# Nanobody swaps against a Lachnospiraceae YhcH/YjgK/YiaL family protein

The starting design was a 124-residue nanobody (VHH) that could not be placed reliably on its target, a YhcH/YjgK/YiaL family protein from Lachnospiraceae. Every structure and effect described here was predicted, and none rests on a binding measurement.

Target sequence: MIADSIKHITLYRGMQPYLDTAIDFLLKTDLSTLPDGKTVIDGDHVFVNVMEADLREAEGATFEYHKKYADLQINITGGEYWECTLSGETAEEYSEERDCGLMTGTPTCTGTLGNGRFTVFFPMEYHKPSCINGDCTHVRKAVIKIEVS

Starting nanobody: QLQLVESGGGLVQAGGSLRLSCTASGRTANMGWFRQGPGKEREFVASIGWIGGTTYYADSVKGRFTISRDNAKNTLYLQMNSLKSEDTAVYYCAKAGYASGWELLQHPGFYDVWGKGTRVTVSS

This is the structural model for those sequences.
Amino acid sequence: MIADSIKHITLYRGMQPYLDTAIDFLLKTDLSTLPDGKTVIDGDHVFVNVMEADLREAEGATFEYHKKYADLQINITGGEYWECTLSGETAEEYSEERDCGLMTGTPTCTGTLGNGRFTVFFPMEYHKPSCINGDCTHVRKAVIKIEVS
Amino acid sequence: QLQLVESGGGLVQAGGSLRLSCTASGRTANMGWFRQGPGKEREFVASIGWIGGTTYYADSVKGRFTISRDNAKNTLYLQMNSLKSEDTAVYYCAKAGYASGWELLQHPGFYDVWGKGTRVTVSS
């Protein structure tokens, strides 16, 4: 997983071809100008979902994971708390249709978004985004889906 | 604590129509309708986003059901047309806490507040 500031995002060029596409998009796009919903960046390979989220309590929430896409997550407004782990117990089986499975587990890495911070969760990294962070209970966010396979 | 209250359920003949309502006690972002038939698991019906009105439907209801919302009234609607006996279920309104993509709103695990349900019975 990657957790860093957008100011450092060029350090991550050359890892994955479609990650480079997402980095280039972020460098030339003011995310606050994007509409809610899906915006295509490169066909089905790279696209962004912009949505509002009501944040959840981290305790009792499940981790999610994907197999086809990495998630680049960034908050347009607000600052959510997130958790990540690499091991746990299946809560819901992976669905190829949704590219999603659910896990329970103990977090091994945590942080916050907002102020230009971003994360990249690669396939099979169990992540729990959109959690309450102090007084922050609501965010507007972008999730760039980045094909890795 | 956010509360969701469904109404509009009842008995209707096959081919008929019903409109379900769900009133929220406060602001909500993404919302959905689910249903649970006798002896079955709760299944996705439809979902709708806050801005732009992005909607998704289960294949079994596409073309027959319409999800909508009135944000000024904090109210979610499900217009159900051409009802079939297999549509008989308790219908639940739900608020999503989070999803990383719109397709994930089909999964009940992404919903953190649920109404108590309203019963729809479709007679043949």
């Amino acid at each position: 997983m990657i957790a860093d500031s957008i100011k450092h995002i060029t350090l991550y060029r050359g890892m994955q071809p479609y990650l480079d596409t997402a980095i280039d998009f972020l460098l030339k796009t003011d995310l606050s100008t994007l509409p809610d919903g899906k915006t295509v960046i490169d066909g089905d390979h790279v696209f962004v979902n912009v949505m509002e989220a009501d944040l959840r309590e981290a305790e009792g929430a499940t981790f999610e994971y994907h197999k086809k896409y990495a998630d680049l997550q960034i908050n347009i407004t607000g600052g959510e708390y997130w958790e990540c782990t690499l091991s746990g117990e299946t809560a819901e089986e992976y669905s190829e249709e949704r590219d999603c499975g659910l896990m329970t587990g103990t977090p091994t890495c945590t942080g916050t978004l907002g102020n230009g911070r971003f994360t990249v969760f690669f396939p099979m990294e169990y992540h729990k985004p959109s959690c309450i962070n102090g007084d922050c209970t609501h965010v507007r966010k972008a999730v760039i889906k980045i094909e890795v396979s | 604590q956010l509360q969701l209250v469904e109404s509009g359920g009842g008995l209707v003949q096959a081919g008929g129509s019903l409109r379900l309502s769900c009133t929220a006690s406060g602001r909500t972002a993404n919302m959905g309708w689910f249903r649970q038939g006798p002896g079955k698991e709760r299944e996705f019906v439809a979902s709708i986003g806050w801005i732009g009105g992005t909607t998704y439907y289960a294949d079994s209801v596409k073309g027959r059901f319409t999800i909508s919302r009135d944000n000024a009234k904090n109210t979610l609607y499900l217009q159900m047309n051409s009802l079939k006996s297999e549509d008989t279920a308790v219908y639940y309104c739900a608020k999503a806490g989070y999803a990383s993509g719109w397709e994930l709103l089909q999964h009940p695990g992404f919903y953190d507040v649920w109404g108590k349900g309203t019963r729809v019975t479709v007679s043949s």

Residues are numbered sequentially along each chain, without an antibody numbering scheme. Each step made one swap in the parent sequence, meaning the best design up to that point, and was compared with it.

## Step 1: S100Y

Binder S100, in the third binding loop (CDR3), became a bulky tyrosine. With the pose unsettled, the serine had no identifiable partners. Predicted affinity fell, and the swap was dropped. The variant's placement was also uncertain, so contacts could not explain the result.

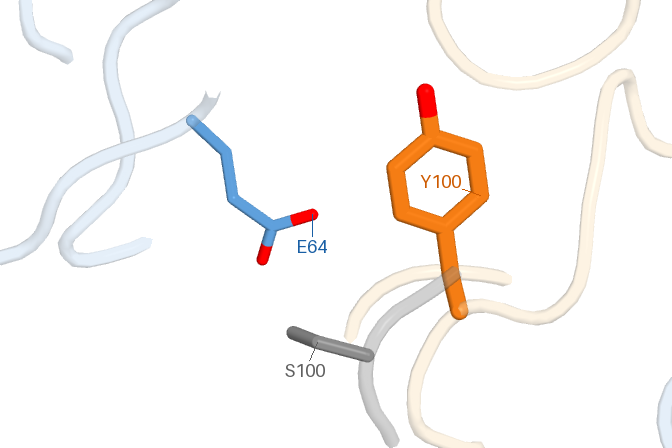
S100Y near target E64, with the old binder laid onto the new pose, the old side chain in gray, the new one in orange and target residues in blue. The close-ups each come from a single predicted structure, whose polar contacts are dashed; a bond that most other predictions lack is treated as absent in the text.

## Step 2: G109L

Leucine replaced binder G109, further along CDR3 and likewise without assignable contacts. Predicted affinity rose sharply, and G109L entered the parent sequence. The nanobody now had a defined pose, with L109 resting against target strand residues E92 and L102. The leucine probably supplied a hydrophobic anchor, and losing a flexible glycine may also have steadied the loop.

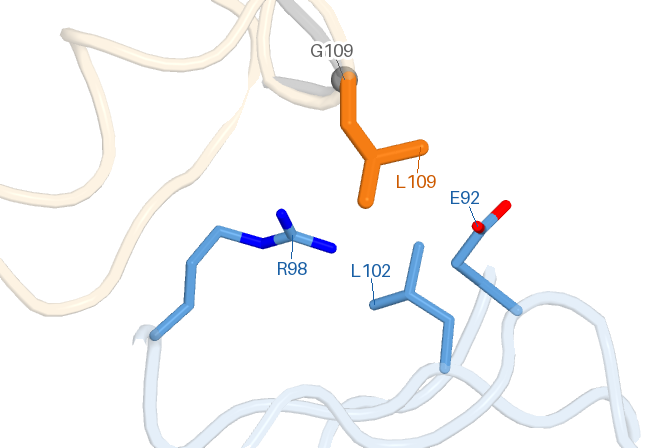
G109L with target E92, R98 and L102, the old binder overlaid on the new pose.

## Step 3: G101S

Binder G101, a CDR3 residue that grazed target N49 and M51, became serine. The result was a rise in predicted affinity, so the swap was kept. Serine touched the same pair just as lightly, but the backbone of binder W102 gained a hydrogen bond to target N49, and binder E103 formed a salt bridge with target K38. The benefit may have come from positioning these neighbors.

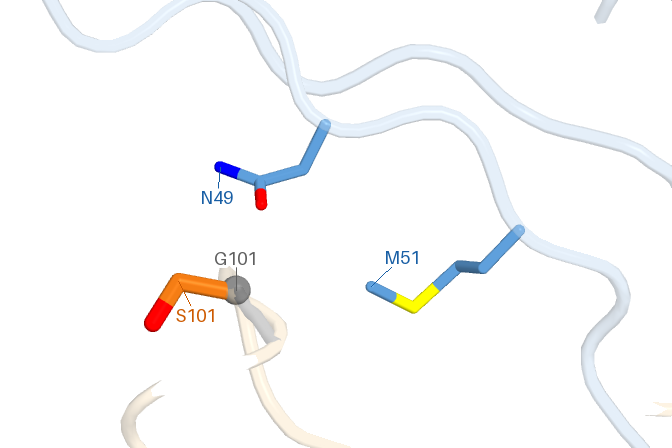
G101S beside target N49 and M51.

## Step 4: F110L

In the binder's CDR3, F110 lay against target loop residue C100 and was exchanged for leucine. Predicted affinity fell steeply, and F110 stayed. The complex no longer had a dependable pose. Both side chains are hydrophobic, which suggests that the ring's size or flat shape helped hold the loop in place.

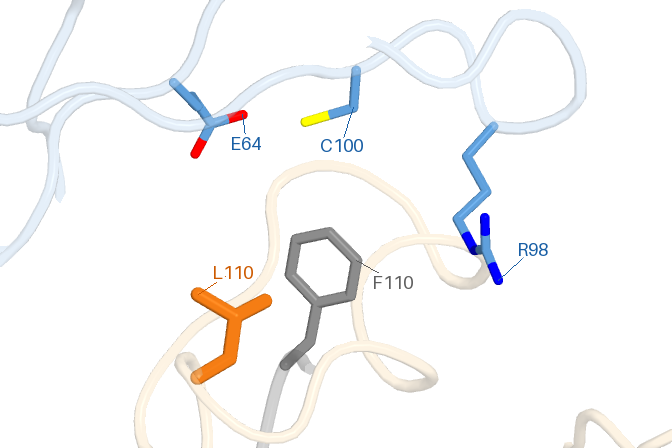
F110L with target E64, R98 and C100.

## Step 5: H107Q

Glutamine took the place of binder H107, a CDR3 residue that both packed against and hydrogen-bonded to R98 in a target helix. Predicted affinity fell, leaving the parent sequence unchanged. Glutamine kept the packing but lost the hydrogen bond, perhaps because its flexible amide did not present an acceptor where the ring had.

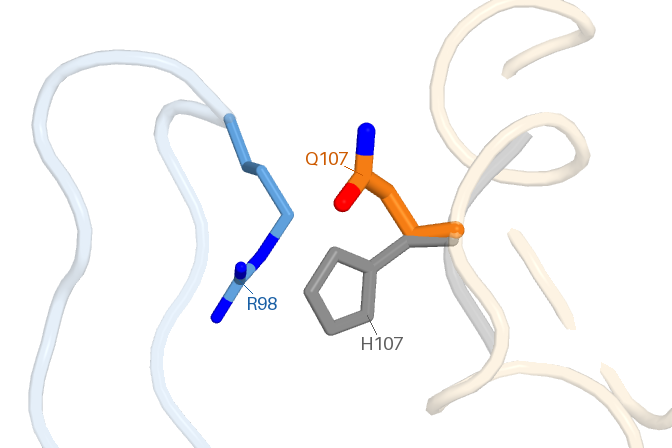
H107Q next to target R98.

## Step 6: G53T

Binder G53, in CDR2, had no lasting contact with the target and was changed to threonine. Predicted affinity rose, and G53T was carried forward alongside G101S and G109L. Threonine only brushed target D36. However, binder I51 now leaned on D36, while binder T54 packed against target G37 and hydrogen-bonded to its backbone. The branched residue plausibly shaped CDR2 to fit this target loop.

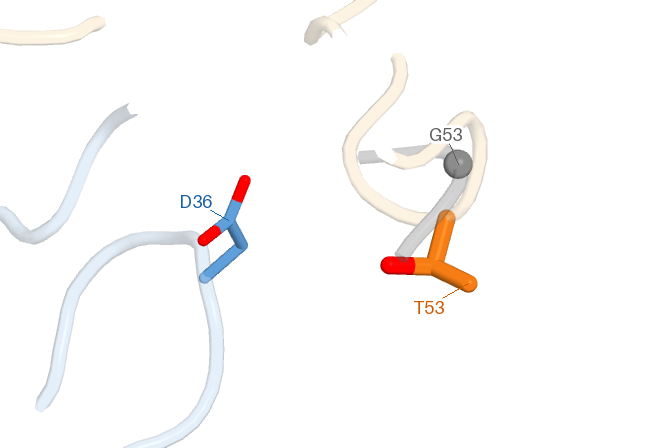
G53T near target D36.

## Step 7: N30G

This swap removed the side chain of binder N30 in CDR1, which had hydrogen-bonded to the backbone of target E52. A large fall in predicted affinity followed, and N30 was retained. Glycine made no consistent contact. The likely cost was a lost tie to the target strand, possibly compounded by a looser loop.

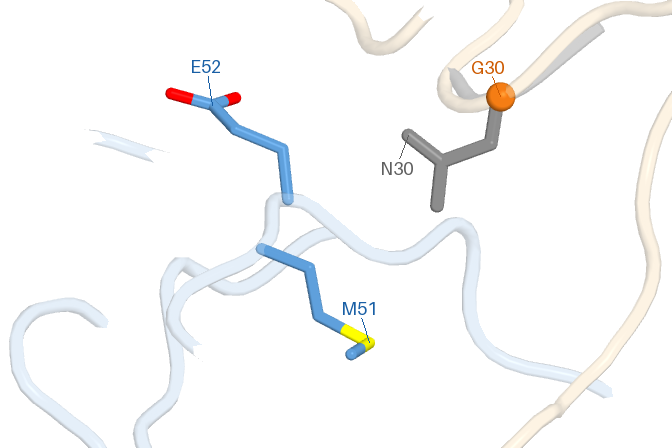
N30G with target M51 and E52.

## Step 8: W102L

Binder W102 in CDR3 became leucine. The tryptophan had covered target G37, N49 and M51, hydrogen-bonding through its backbone to N49 and through its side chain to the backbone of target V50. Predicted affinity fell sharply, and the swap was discarded.

Leucine retained only the M51 contact. Binder S101 settled against target N49, but binder T54 lost its hold on target G37, and binder S100 lost a hydrogen bond to target K145. The broad indole ring, which carries a donor that leucine lacks, appeared to support the surrounding interface.

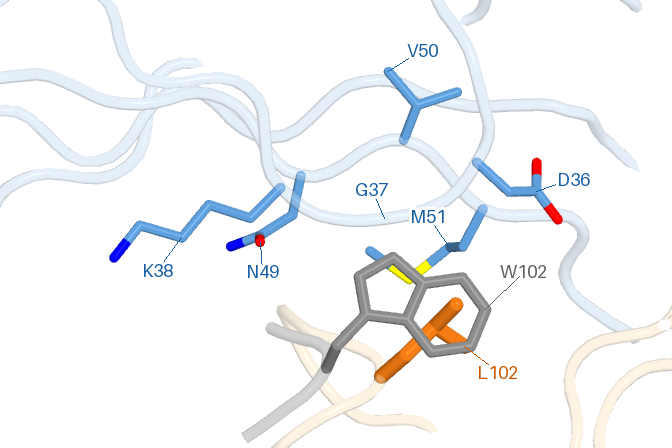
W102L among target D36, G37, K38, N49, V50 and M51.

## Step 9: L109A

Binder L109, seated against target E92 and L102, was shortened to alanine. Predicted affinity fell, so leucine remained. Alanine skimmed E92 and no longer met target L102, suggesting that a methyl group was too short to span the gap.

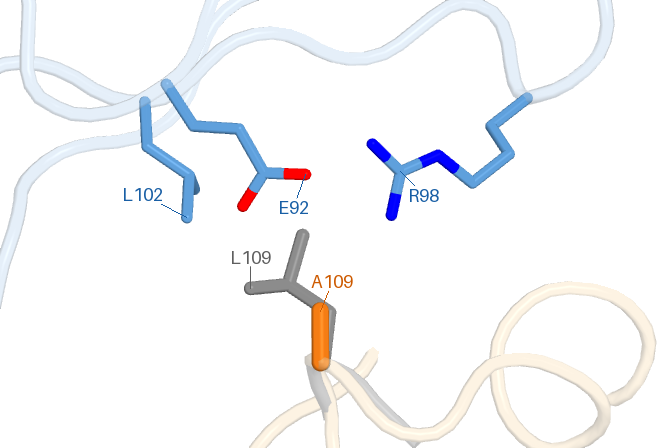
L109A with target E92, R98 and L102.

## Step 10: H107E

Negatively charged glutamate replaced binder H107, the packing and hydrogen-bond partner of target R98. The swap brought a fall in predicted affinity and was not kept. Glutamate lay against R98 and formed a salt bridge with it, and binder T54 gained contact with target D36. These contacts did not account for the fall, although the cost of stripping water from a charge may have outweighed the pairing.

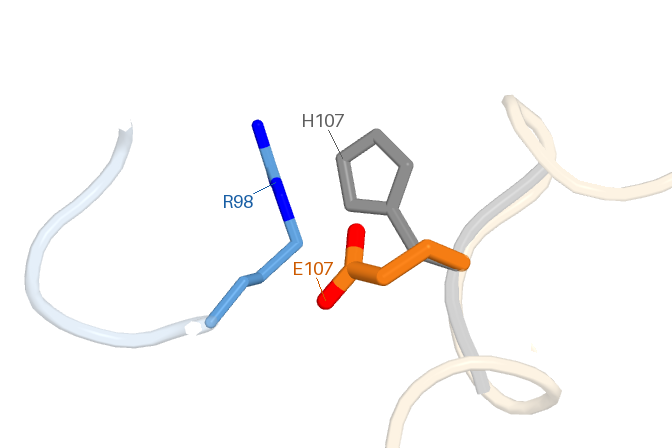
H107E beside target R98.

## Step 11: A29L

In CDR1, binder A29 was enlarged to leucine. It had nestled against target A53 and D54, with its backbone hydrogen-bonded to D54. Predicted affinity fell, and the parent sequence kept alanine.

Leucine touched target E52 as well as A53 and D54, but the hydrogen bond disappeared. Binder R27 left target H138, and binder N30 and T54 lost their bonds to the backbones of target E52 and G37. In exchange, T54 packed against target D36 and binder Y56 bonded to the backbone of target K38. The extra bulk probably shifted the nanobody out of a close fit.

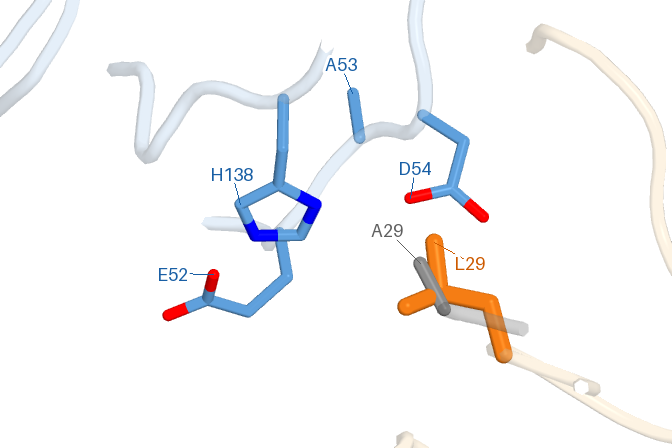
A29L with target E52, A53, D54 and H138.

## Step 12: H107N

Binder H107, with its packing and hydrogen bond to target R98, was changed to asparagine. Predicted affinity fell by a wide margin, and histidine stayed. Asparagine still touched R98 but hydrogen-bonded to target E92 instead. Binder F110 moved from target C100 to target L102, and binder W102 lost its backbone bond to target N49. The shorter side chain may have pulled CDR3 out of alignment.

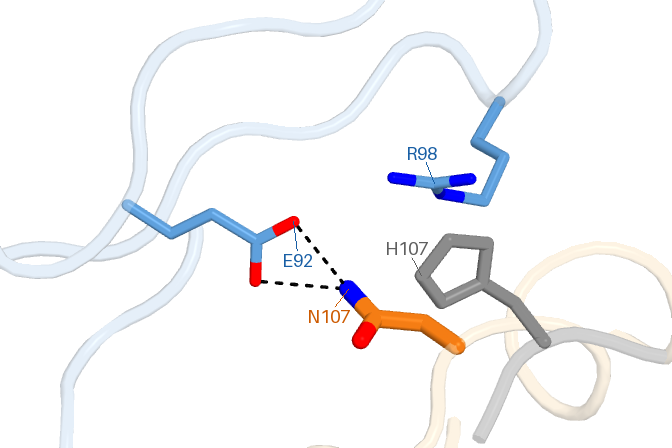
H107N with target E92 and R98.

## Step 13: L109V

Valine was substituted for binder L109, which spanned target E92 and L102. With predicted affinity falling, the swap was set aside. Valine reached only E92, and binder H107 lost its hydrogen bond to target R98. As with alanine, insufficient reach was the likely cause.

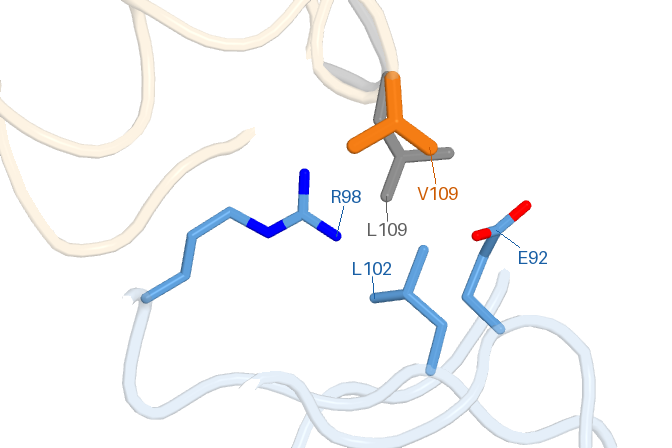
L109V near target E92, R98 and L102.

## Step 14: E103V

Binder E103 in CDR3, by now only in glancing contact with target K38, became valine. Predicted affinity fell, and glutamate was retained. Valine found no stable partner. Even a loosely placed negative charge may have helped by attracting the lysine.

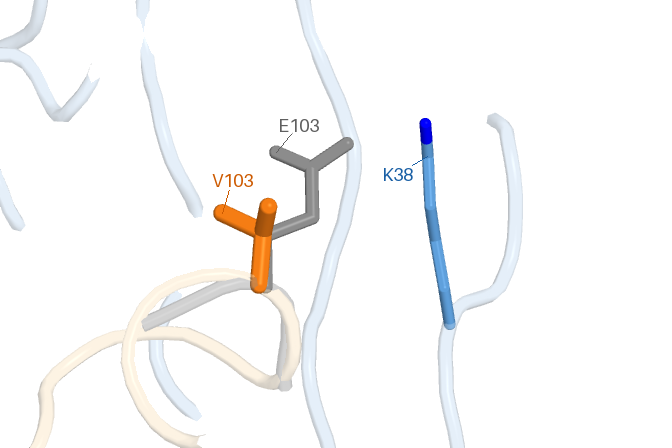
E103V near target K38.

## Step 15: Y98A

Binder Y98 in CDR3 was trimmed to alanine. Its ring had sat among target R56, E64, P129 and S130, with a hydrogen bond to target Q73. Predicted affinity fell heavily, so tyrosine stayed. Alanine touched only R56. Binder A29 also lost its packing on target A53 and its bond to D54, and binder S100 lost its bond to target K145. Emptying this site apparently loosened both CDR3 and CDR1.

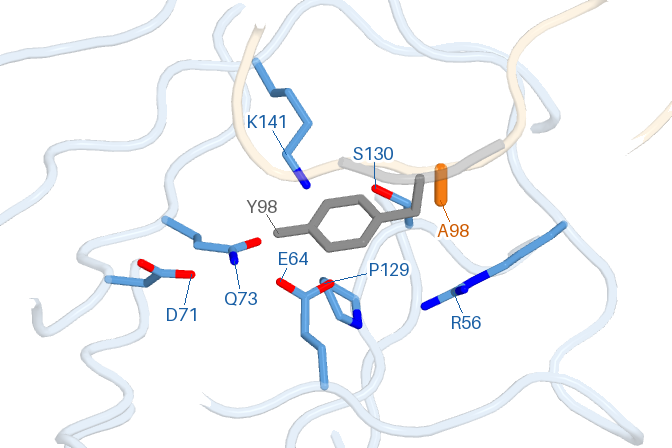
Y98A among target R56, E64, D71, Q73, P129, S130 and K141.

## G53T/G101S/G109L

The best design overall carried G53T/G101S/G109L. Its predicted affinity was far above that of the start, and its interface was modelled with confidence.

Final nanobody: QLQLVESGGGLVQAGGSLRLSCTASGRTANMGWFRQGPGKEREFVASIGWIGTTTYYADSVKGRFTISRDNAKNTLYLQMNSLKSEDTAVYYCAKAGYASSWELLQHPLFYDVWGKGTRVTVSS

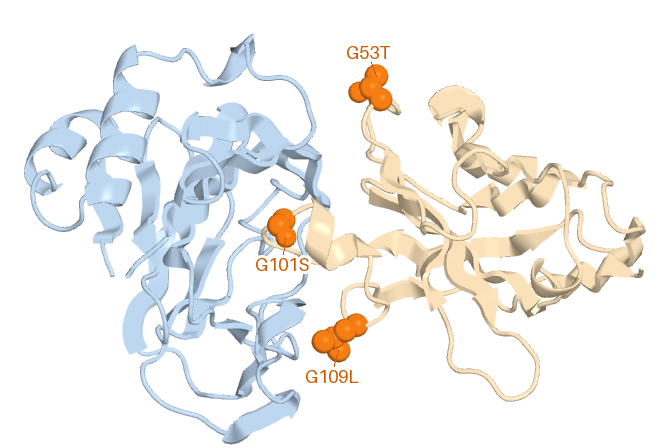
The whole final complex, with the target in pale blue, the binder in pale orange and the G53T/G101S/G109L side chains as orange spheres.

## What the target wants from a binder

The predictions favored a binder CDR3 anchored by aromatic side chains: Y98 reaching target Q73, W102 across target N49 and M51, and F110 against target C100. They also favored a hydrophobic residue at binder 109 long enough to meet target L102, histidine at 107 facing target R98, and glutamate at 103 near target K38. Serine at binder 101 and threonine at 53 outperformed glycine, probably by arranging their neighbors.

In CDR1, the preference was for a small A29 and a hydrogen-bonding N30 along the target's E52–D54 strand. Binder R27 added salt bridges to target E52 and D54, although it was never varied.

The predictions argued against shrinking the aromatic anchors or L109, stripping the side chain from N30, and adding bulk at A29. Tyrosine at binder 100 was also disfavored, though tested only before the pose settled. A new contact alone, even a salt bridge to target R98, did not guarantee higher predicted affinity.